A binder for this site on a bacterial DUF4258 domain-containing protein has to deal with several kinds of chemistry at once. An exposed strand presents backbone groups that need hydrogen-bond partners, nonpolar side chains lie along that strand and the helix after it, and charged loops border the patch. Covering the greasy surface means displacing water from the polar groups as well.

The target sequence: MRHILDAVRRAASTKLLFLPHAIRQMARPATMISAREVERAVAEGQIIEDYPEDVRGPSCLMLGSGEGRPIHVVCSPKDEYLAIITAYVPDPSQWSPDFRRRVP

The starting design, a 75-residue minibinder: MIIVLKESVFNFRGYRIIAKVEDLNGSKFLSFKATPLDGSSDDEEAYEFGVQVSSVEEIEEKAKELFKIFIKDNQ

Co-folded model of the target and the binder:
């Protein structure tokens, strides 16, 4: 059985590459997510959703703790890097209080 | 706040590379845009990636390294 978390941790220790969408989301004035927050989230955070059939390759949604707030990071491990697909501060109206489950 | 700290334009392996280091929320990101020199595609098919860097130095060398990884992964 293969665990995407092992692949994510290994890729993250090599290099993070940020896709354009992720950079634009991180730079939004309302949230302003730093590269340090993303790095911490993928190194220490938890996988809360798994997307094995993502067209961009196997990917997952990770929950981490930013600077006093939760952040979500979608990433895909590659051979030589971890691709950061997007990052955002989850909307509390769309997520459970612990930000791990979507609100129906 | 996004601030362009340094920009470099050069040719590499048949592409025109525009590389920038930007300060995004206290972190420096190197990104590049690569457009084929032979006119086989336009700007809409340019390749873009960003990586965190510690300084604005060696922007061309870092951009070439990033371009090699991106092209390998997309071939």
């Amino acid at each position: 059985m293969r665990h995407i978390l092992d692949a994510v941790r290994r890729a993250a220790s090599t290099k993070l590459l940020f896709l354009p969408h992720a950079i634009r989301q991180m730079a939004r004035p309302a949230t302003m997510i730093s590269a340090r927050e993303v790095e911490r989230a993928v190194a220490e955070g938890q996988i809360i959703e798994d997307y094995p059939e993502d067209v961009r390759g196997p990917s997952c949604l990770m929950l981490g703790s930013g600077e006093g707030r939760p952040i979500h990071v979608v990433c895909s491990p590659k051979d030589e890097y971890l691709a950061i697909i997007t990052a955002y501060v989850p909307d509390p109206s769309q997520w459970s209080p612990d930000f791990r489950r979507r609100v129906p | 706040m996004i601030i362009v700290l340094k920009e470099s334009v050069f040719n590499f392996r048949g592409y025109r590379i525009i590389a920038k280091v930007e300060d995004l929320n206290g972190s420096k990101f190197l990104s590049f845009k690569a457009t084929p020199l032979d006119g086989s595609s336009d700007d809409e098919e340019a390749y873009e990636f960003g990586v965190q860097v510690s300084s604005v130095e060696e922007i061309e060398e870092k951009a070439k390294e990033l371009f090699k990884i991106f092209i390998k992964d997309n071939q």

All structures and binding effects described here are computed, and none is measured.

In the starting model, binder Gly50 makes a backbone hydrogen bond with target Phe18. The binder's sheet lies against target Phe18, Ile23, Ala27 and Ala35, while its helix meets target Lys15, Leu17, Glu80 and Tyr81. Each variant is made from the parent sequence, meaning the best design so far, and is compared with it.

## Ser27→Lys

It seems from the prediction that the Ser27→Lys variant binds the target less strongly than the parent sequence. Binder Ser27, on the third strand, only grazes target Ser34 and Ala35. With lysine the binder cannot be placed reliably, so there are no new contacts to interpret. A long, charged side chain may be hard to accommodate where a small one just fits. Serine stays.

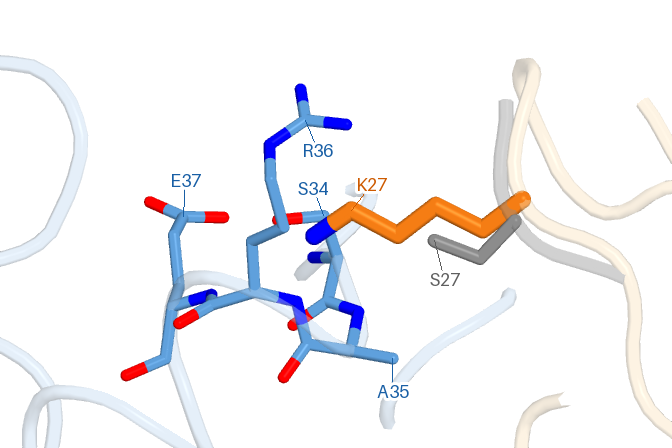
Ser27→Lys, with the variant laid onto the earlier pose, showing the old side chain in gray, the new one in orange, and target Ser34, Ala35, Arg36 and Glu37 in blue. Only one of the repeated predictions is pictured each time, with dashes for its possible hydrogen bonds; some don't hold up in repeat predictions, and the text doesn't count them.

## Gly50→Pro

Gly50→Pro in the binder is expected to lower affinity for the target. Gly50 sits in the loop after the fourth strand, pairing with the backbone of target Phe18, and the proline variant yields no trustworthy binding geometry. Proline has no amide hydrogen and restricts the backbone, either of which could spoil that pairing. The mutation is dropped.

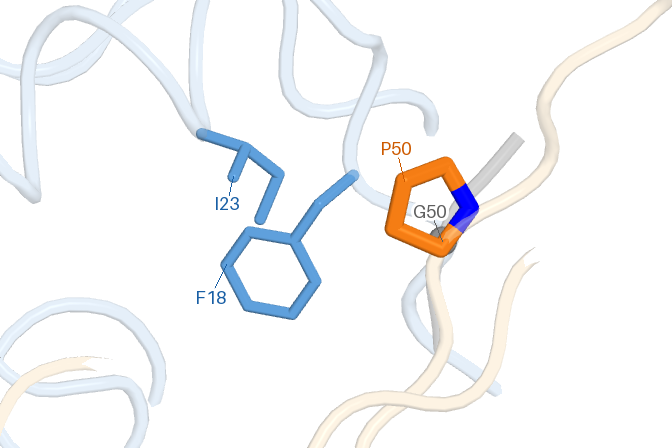
Gly50→Pro, with target Phe18 and Ile23.

## Leu24→Tyr and Leu66→Trp

Upon Leu24→Tyr and Leu66→Trp, the complex is predicted to form about as readily as before. On the binder's second strand, Leu24 rests against target Ile23 and Ala27, whereas tyrosine keeps only Ala27. In the binder's helix, Trp66 retains leucine's contact with target Leu17 and adds target Lys15.

Elsewhere, binder Ile69 reaches target Glu80, and binder Phe70 meets target Tyr81, whose hydrogen bond passes from binder Asp73 to Asn74. Binder Asn25 loses its bond to the backbone of target Met26. The larger rings appear to trade one set of contacts for another, and neither is kept.

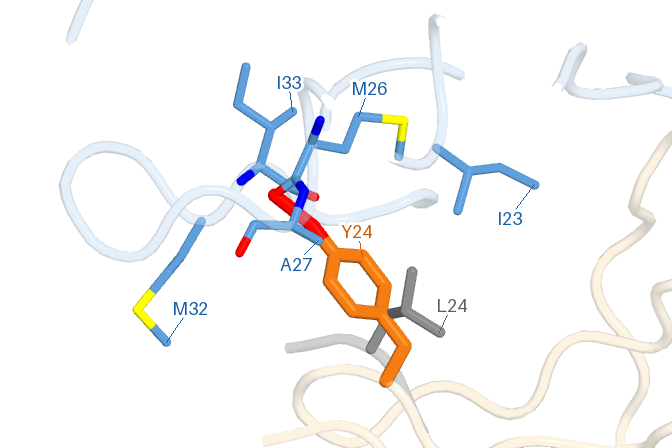
Leu24→Tyr, with target Ile23, Met26, Ala27, Met32 and Ile33.

## Gly50→Met

The Gly50→Met variant seems, as modelled, to bind about as strongly as the parent sequence. Methionine preserves the backbone bond to target Phe18 and lays its side chain against that residue and target Ile23. The cost of ordering a long, flexible chain may cancel the extra burial. The parent keeps glycine.

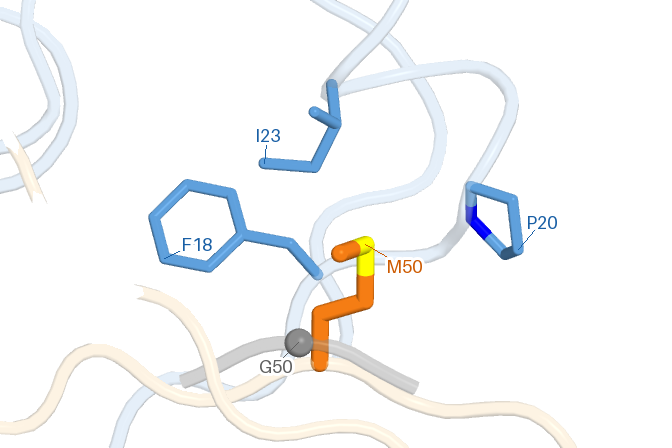
Gly50→Met, with target Phe18, Pro20 and Ile23.

## Gln52→Leu

Gln52→Leu is expected to leave affinity intact. Either side chain at this binder loop position leans on target Ala35, and in the variant binder Leu66 loses touch with target Leu17. Making this contact more hydrophobic brings no evident net benefit, so glutamine remains.

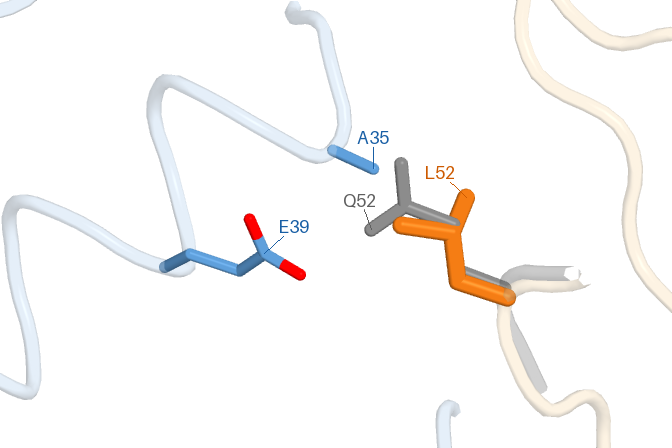
Gln52→Leu, with target Ala35 and Glu39.

## Glu48→Gly

Upon Glu48→Gly, the complex is predicted to form more readily. Position 48, on the binder's fourth strand, only brushes target Pro20 before and after, and the new contact is a remote one, between binder Leu24 and target Met26. The contacts explain little here. Removing a carboxylate beside a nonpolar surface could help, as could a more pliable backbone. Gly48 enters the parent sequence.

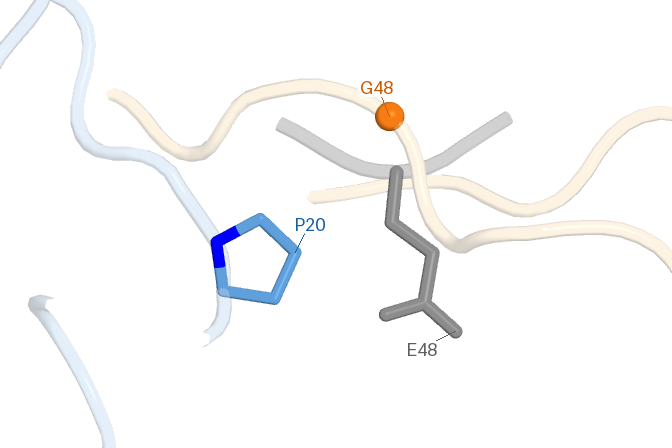
Glu48→Gly, with target Pro20.

## Glu22→Ile

It seems from the model that the Glu22→Ile variant binds more strongly than its parent. Glu22, on the binder's second strand, has no persistent contact with the target, while isoleucine just reaches target Ile23. Binder Met1 also gains a backbone hydrogen bond with target Ala27. A β-branched, nonpolar residue suits a strand and is probably a better neighbour for this hydrophobic patch. Ile22 is carried forward.

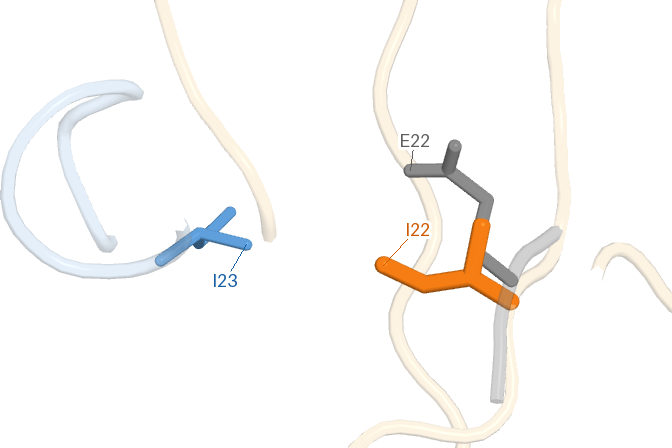
Glu22→Ile, with target Ile23.

## Gly48→Glu and Phe49→Tyr

Together, Gly48→Glu and Phe49→Tyr are expected to lower affinity. The restored glutamate lies against target Pro20, which glycine only skims. Next along the strand, binder Phe49 covers target Leu17, Leu19 and Tyr81, but tyrosine holds only Leu19. Binder Met1 loses its bond to target Ala27, and binder Ile69 leaves target Leu17.

The variant reverses a favourable mutation and also brings a hydroxyl into largely nonpolar surroundings. Either could be responsible, and both are discarded.

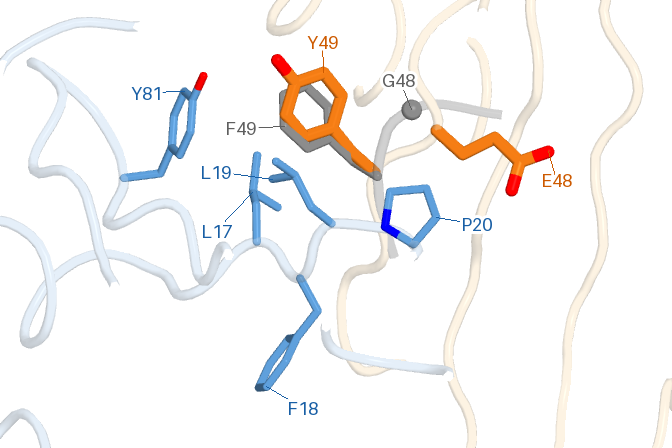
Gly48→Glu and Phe49→Tyr, with target Leu17, Phe18, Leu19, Pro20 and Tyr81.

## Val51→Gln

With Val51→Gln, the complex is computed to form more readily. This binder loop residue contacts target Leu17 as either valine or glutamine, so the contacts do not account for the gain. Possibly glutamine's methylenes maintain the packing while its amide suits a partly exposed position. Gln51 joins the parent sequence.

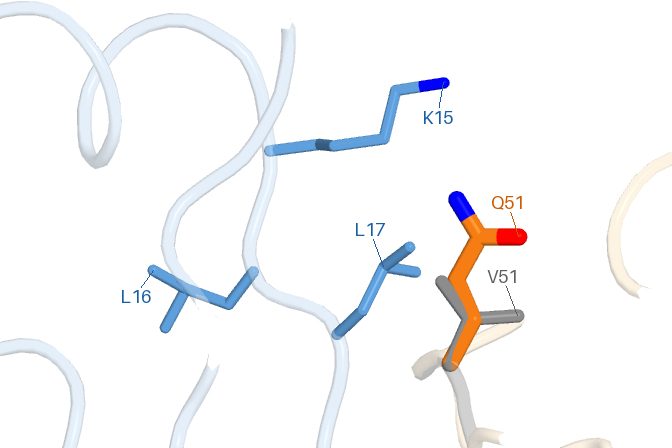
Val51→Gln, with target Lys15, Leu16 and Leu17.

## Gly50→Met on the updated parent

In a binder that now carries Ile22, Gly48 and Gln51, the Gly50→Met variant is predicted to bind less strongly than the parent sequence. The backbone bond to target Phe18 survives, methionine touches target Phe18, Pro20 and Ile23, and binder Phe29 also reaches that isoleucine. However, binder Asn25 loses its hydrogen bond to the backbone of target Met26.

The bulky side chain may fit only by disturbing the interface elsewhere. A mutation that is neutral in one background need not be so in another, and this one is set aside.

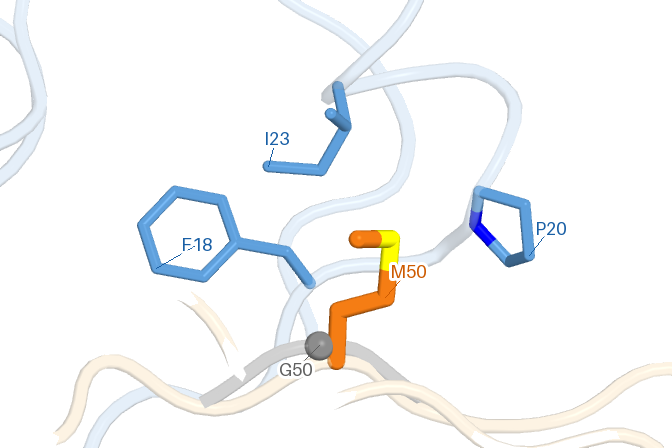
Gly50→Met, with target Phe18, Pro20 and Ile23.

## Met1→Trp and Gly50→Met

Combining Met1→Trp with Gly50→Met is expected to reduce affinity. At the binder's N-terminus, Met1 lightly touches target Ala27 and Met32 in this comparison, and tryptophan grazes only Ala27. Binder Met50 keeps the backbone pairing and, along with binder Phe29, gains contact with target Ile23. Since Met50 alone is already unfavourable in this parent, we can say only that tryptophan fails to rescue it. Neither is retained.

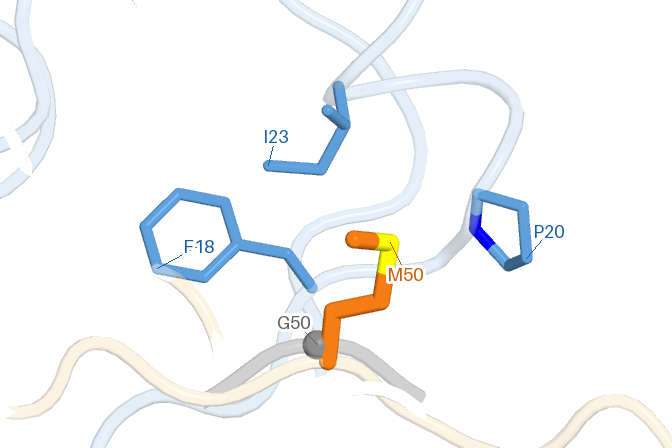
Gly50→Met in the double variant, with target Phe18, Pro20 and Ile23.

## Gly50→Ala

Upon Gly50→Ala, the complex is predicted to assemble more readily. Alanine maintains the bond to target Phe18 and sets its methyl group against target Ile23, which binder Phe29 now contacts too. Methionine makes these contacts as well, so reaching Ile23 is not sufficient. The likely difference is size, since a methyl can fill a small space with little crowding and no flexible chain to immobilize. Ala50 is adopted.

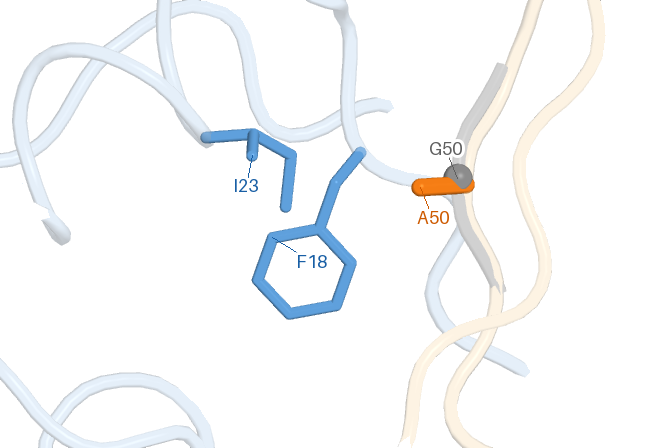
Gly50→Ala, with target Phe18 and Ile23.

## Ile22→Asn

The Ile22→Asn variant appears in the prediction to bind less strongly than its parent. Isoleucine's glancing contact with target Ile23 disappears, and asparagine finds no lasting partner. Both polar residues seen at binder position 22 fare worse than isoleucine, which suggests that hydrophobicity, strand preference or both matter here. Ile22 stays.

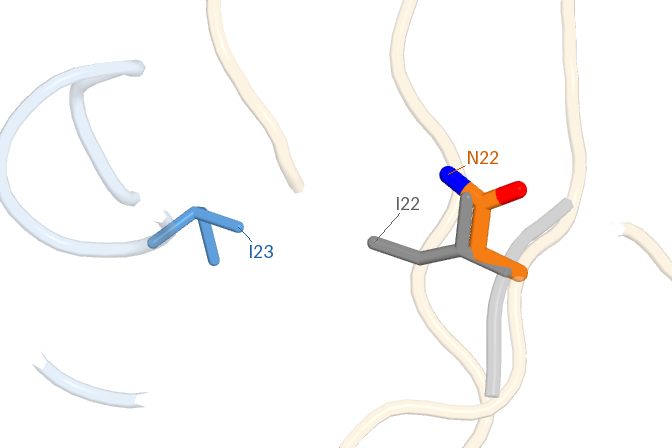
Ile22→Asn, with target Ile23.

## Phe49→Ile and Leu66→Val

Phe49→Ile with Leu66→Val is expected to lower affinity sharply. Binder Ile49 keeps target Leu17 and Leu19 and adds Phe18, but gives up the ring's contact with target Tyr81. Binder Val66 still touches target Leu17, as leucine does. Binder Ile69 exchanges target Leu17 for Glu80, and binder Gln51 picks up target Lys15.

These exchanges hardly explain so large an effect. Shrinking both side chains might loosen the packing between the binder's sheet and helix, and valine is a poor helix former, but the two mutations cannot be separated. The parent is unchanged.

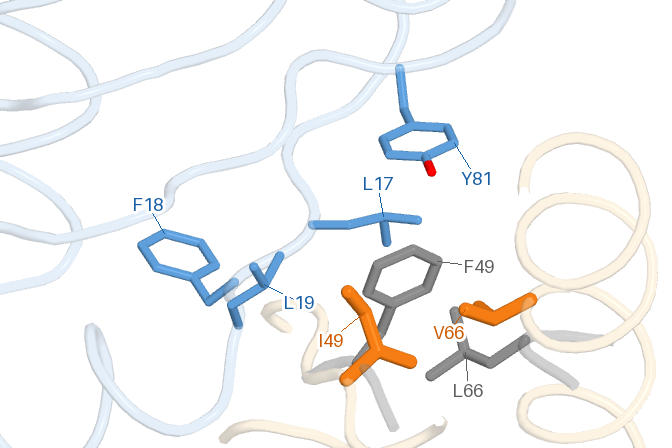
Phe49→Ile and Leu66→Val, with target Leu17, Phe18, Leu19 and Tyr81.

## Asn25→Leu

After Asn25→Leu, the modelled complex forms less readily. From the loop between the binder's second and third strands, Asn25 hydrogen-bonds to the backbones of target Met26 and Ile33 and rests on target Met32. Leucine contacts target Met32, Ile33 and Ser34, but its side chain cannot make those bonds, and binder Leu24 also parts from target Ile23. Nonpolar contact is apparently a poor substitute where backbone groups need partners. Asn25 is retained.

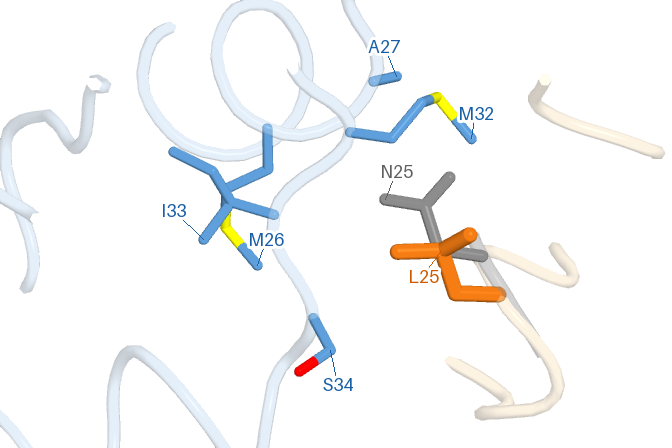
Asn25→Leu, with target Met26, Ala27, Met32, Ile33 and Ser34.

## Met1→Gly and Phe49→Pro

The variant with Met1→Gly and Phe49→Pro seems, by prediction, to bind more strongly than the parent sequence. Binder Gly1 only brushes target Ala27, with which Met1 makes a backbone bond. Binder Pro49 sits against target Phe18, leaving behind phenylalanine's contacts with target Leu17, Leu19 and Tyr81.

The binder also moves on the target. Its Tyr47 takes over from Ala50 both the backbone bond to target Phe18 and the contact with target Ile23. Binder Glu45 meets target Pro20, while binder Leu24 withdraws from target Ile23. Proline plausibly favours this new strand register, although neither mutation is tested alone. Both are kept.

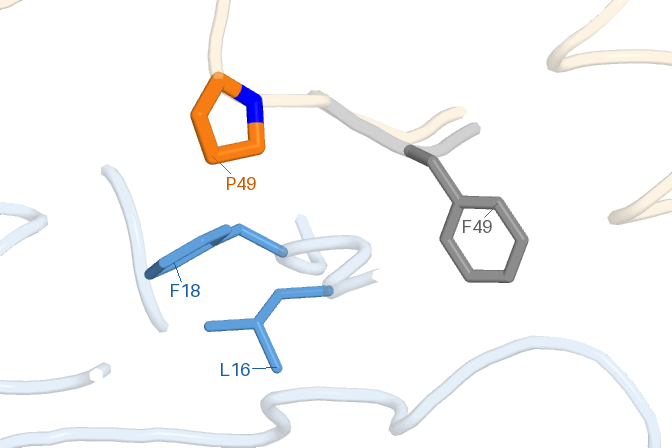
Phe49→Pro, with the old binder laid onto the new pose beside target Leu16 and Phe18.

## What this target wants from a binder

The best design overall carries Met1→Gly, Glu22→Ile, Glu48→Gly, Phe49→Pro, Gly50→Ala and Val51→Gln. It is predicted to bind far better than the starting design, with a confidently modelled interface.

Its sequence: GIIVLKESVFNFRGYRIIAKVIDLNGSKFLSFKATPLDGSSDDEEAYGPAQQVSSVEEIEEKAKELFKIFIKDNQ

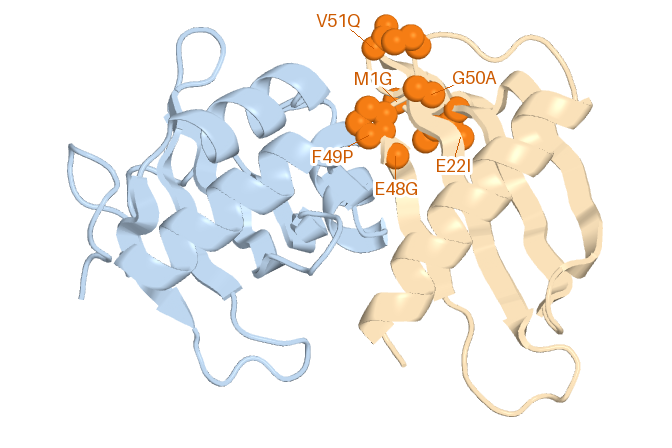
The whole final complex, with the target in pale blue, the binder in pale orange, and side chains that differ from the start as orange spheres.

The predictions favour a binder that pairs its backbone with target Phe18 and surrounds that bond with nonpolar side chains. In the final design Tyr47 supplies the pairing, and binder Phe29, Tyr47 and Pro49 between them cover target Phe18, Pro20 and Ile23. Binder Ile2 and Leu24 offer aliphatic surface to target Ala27, while position 25 is best served by a polar amide that can bond to the backbones of target Met26 and Ile33.

On the binder's helix, hydrophobic Leu66, Ile69 and Phe70 cover target Lys15, Leu17, Leu19 and Tyr81. At the rim, binder Lys72 forms a salt bridge with target Glu80, and binder Asn74 hydrogen-bonds to target Tyr81. Binder Asp73 lies near the like charge of target Asp79, a possible liability that remains untested.

In the earlier register, the predictions prefer isoleucine at binder position 22, glycine at 48, alanine at 50 and glutamine at 51. They argue against polar residues at 22, leucine at 25, lysine at 27, proline or methionine at 50, and especially the combination of Ile49 with Val66. These preferences are not retested after the binder moves. Overall, the predictions favour satisfied backbone groups and side chains sized to the available space, and adding contact with a larger residue does not by itself improve predicted binding.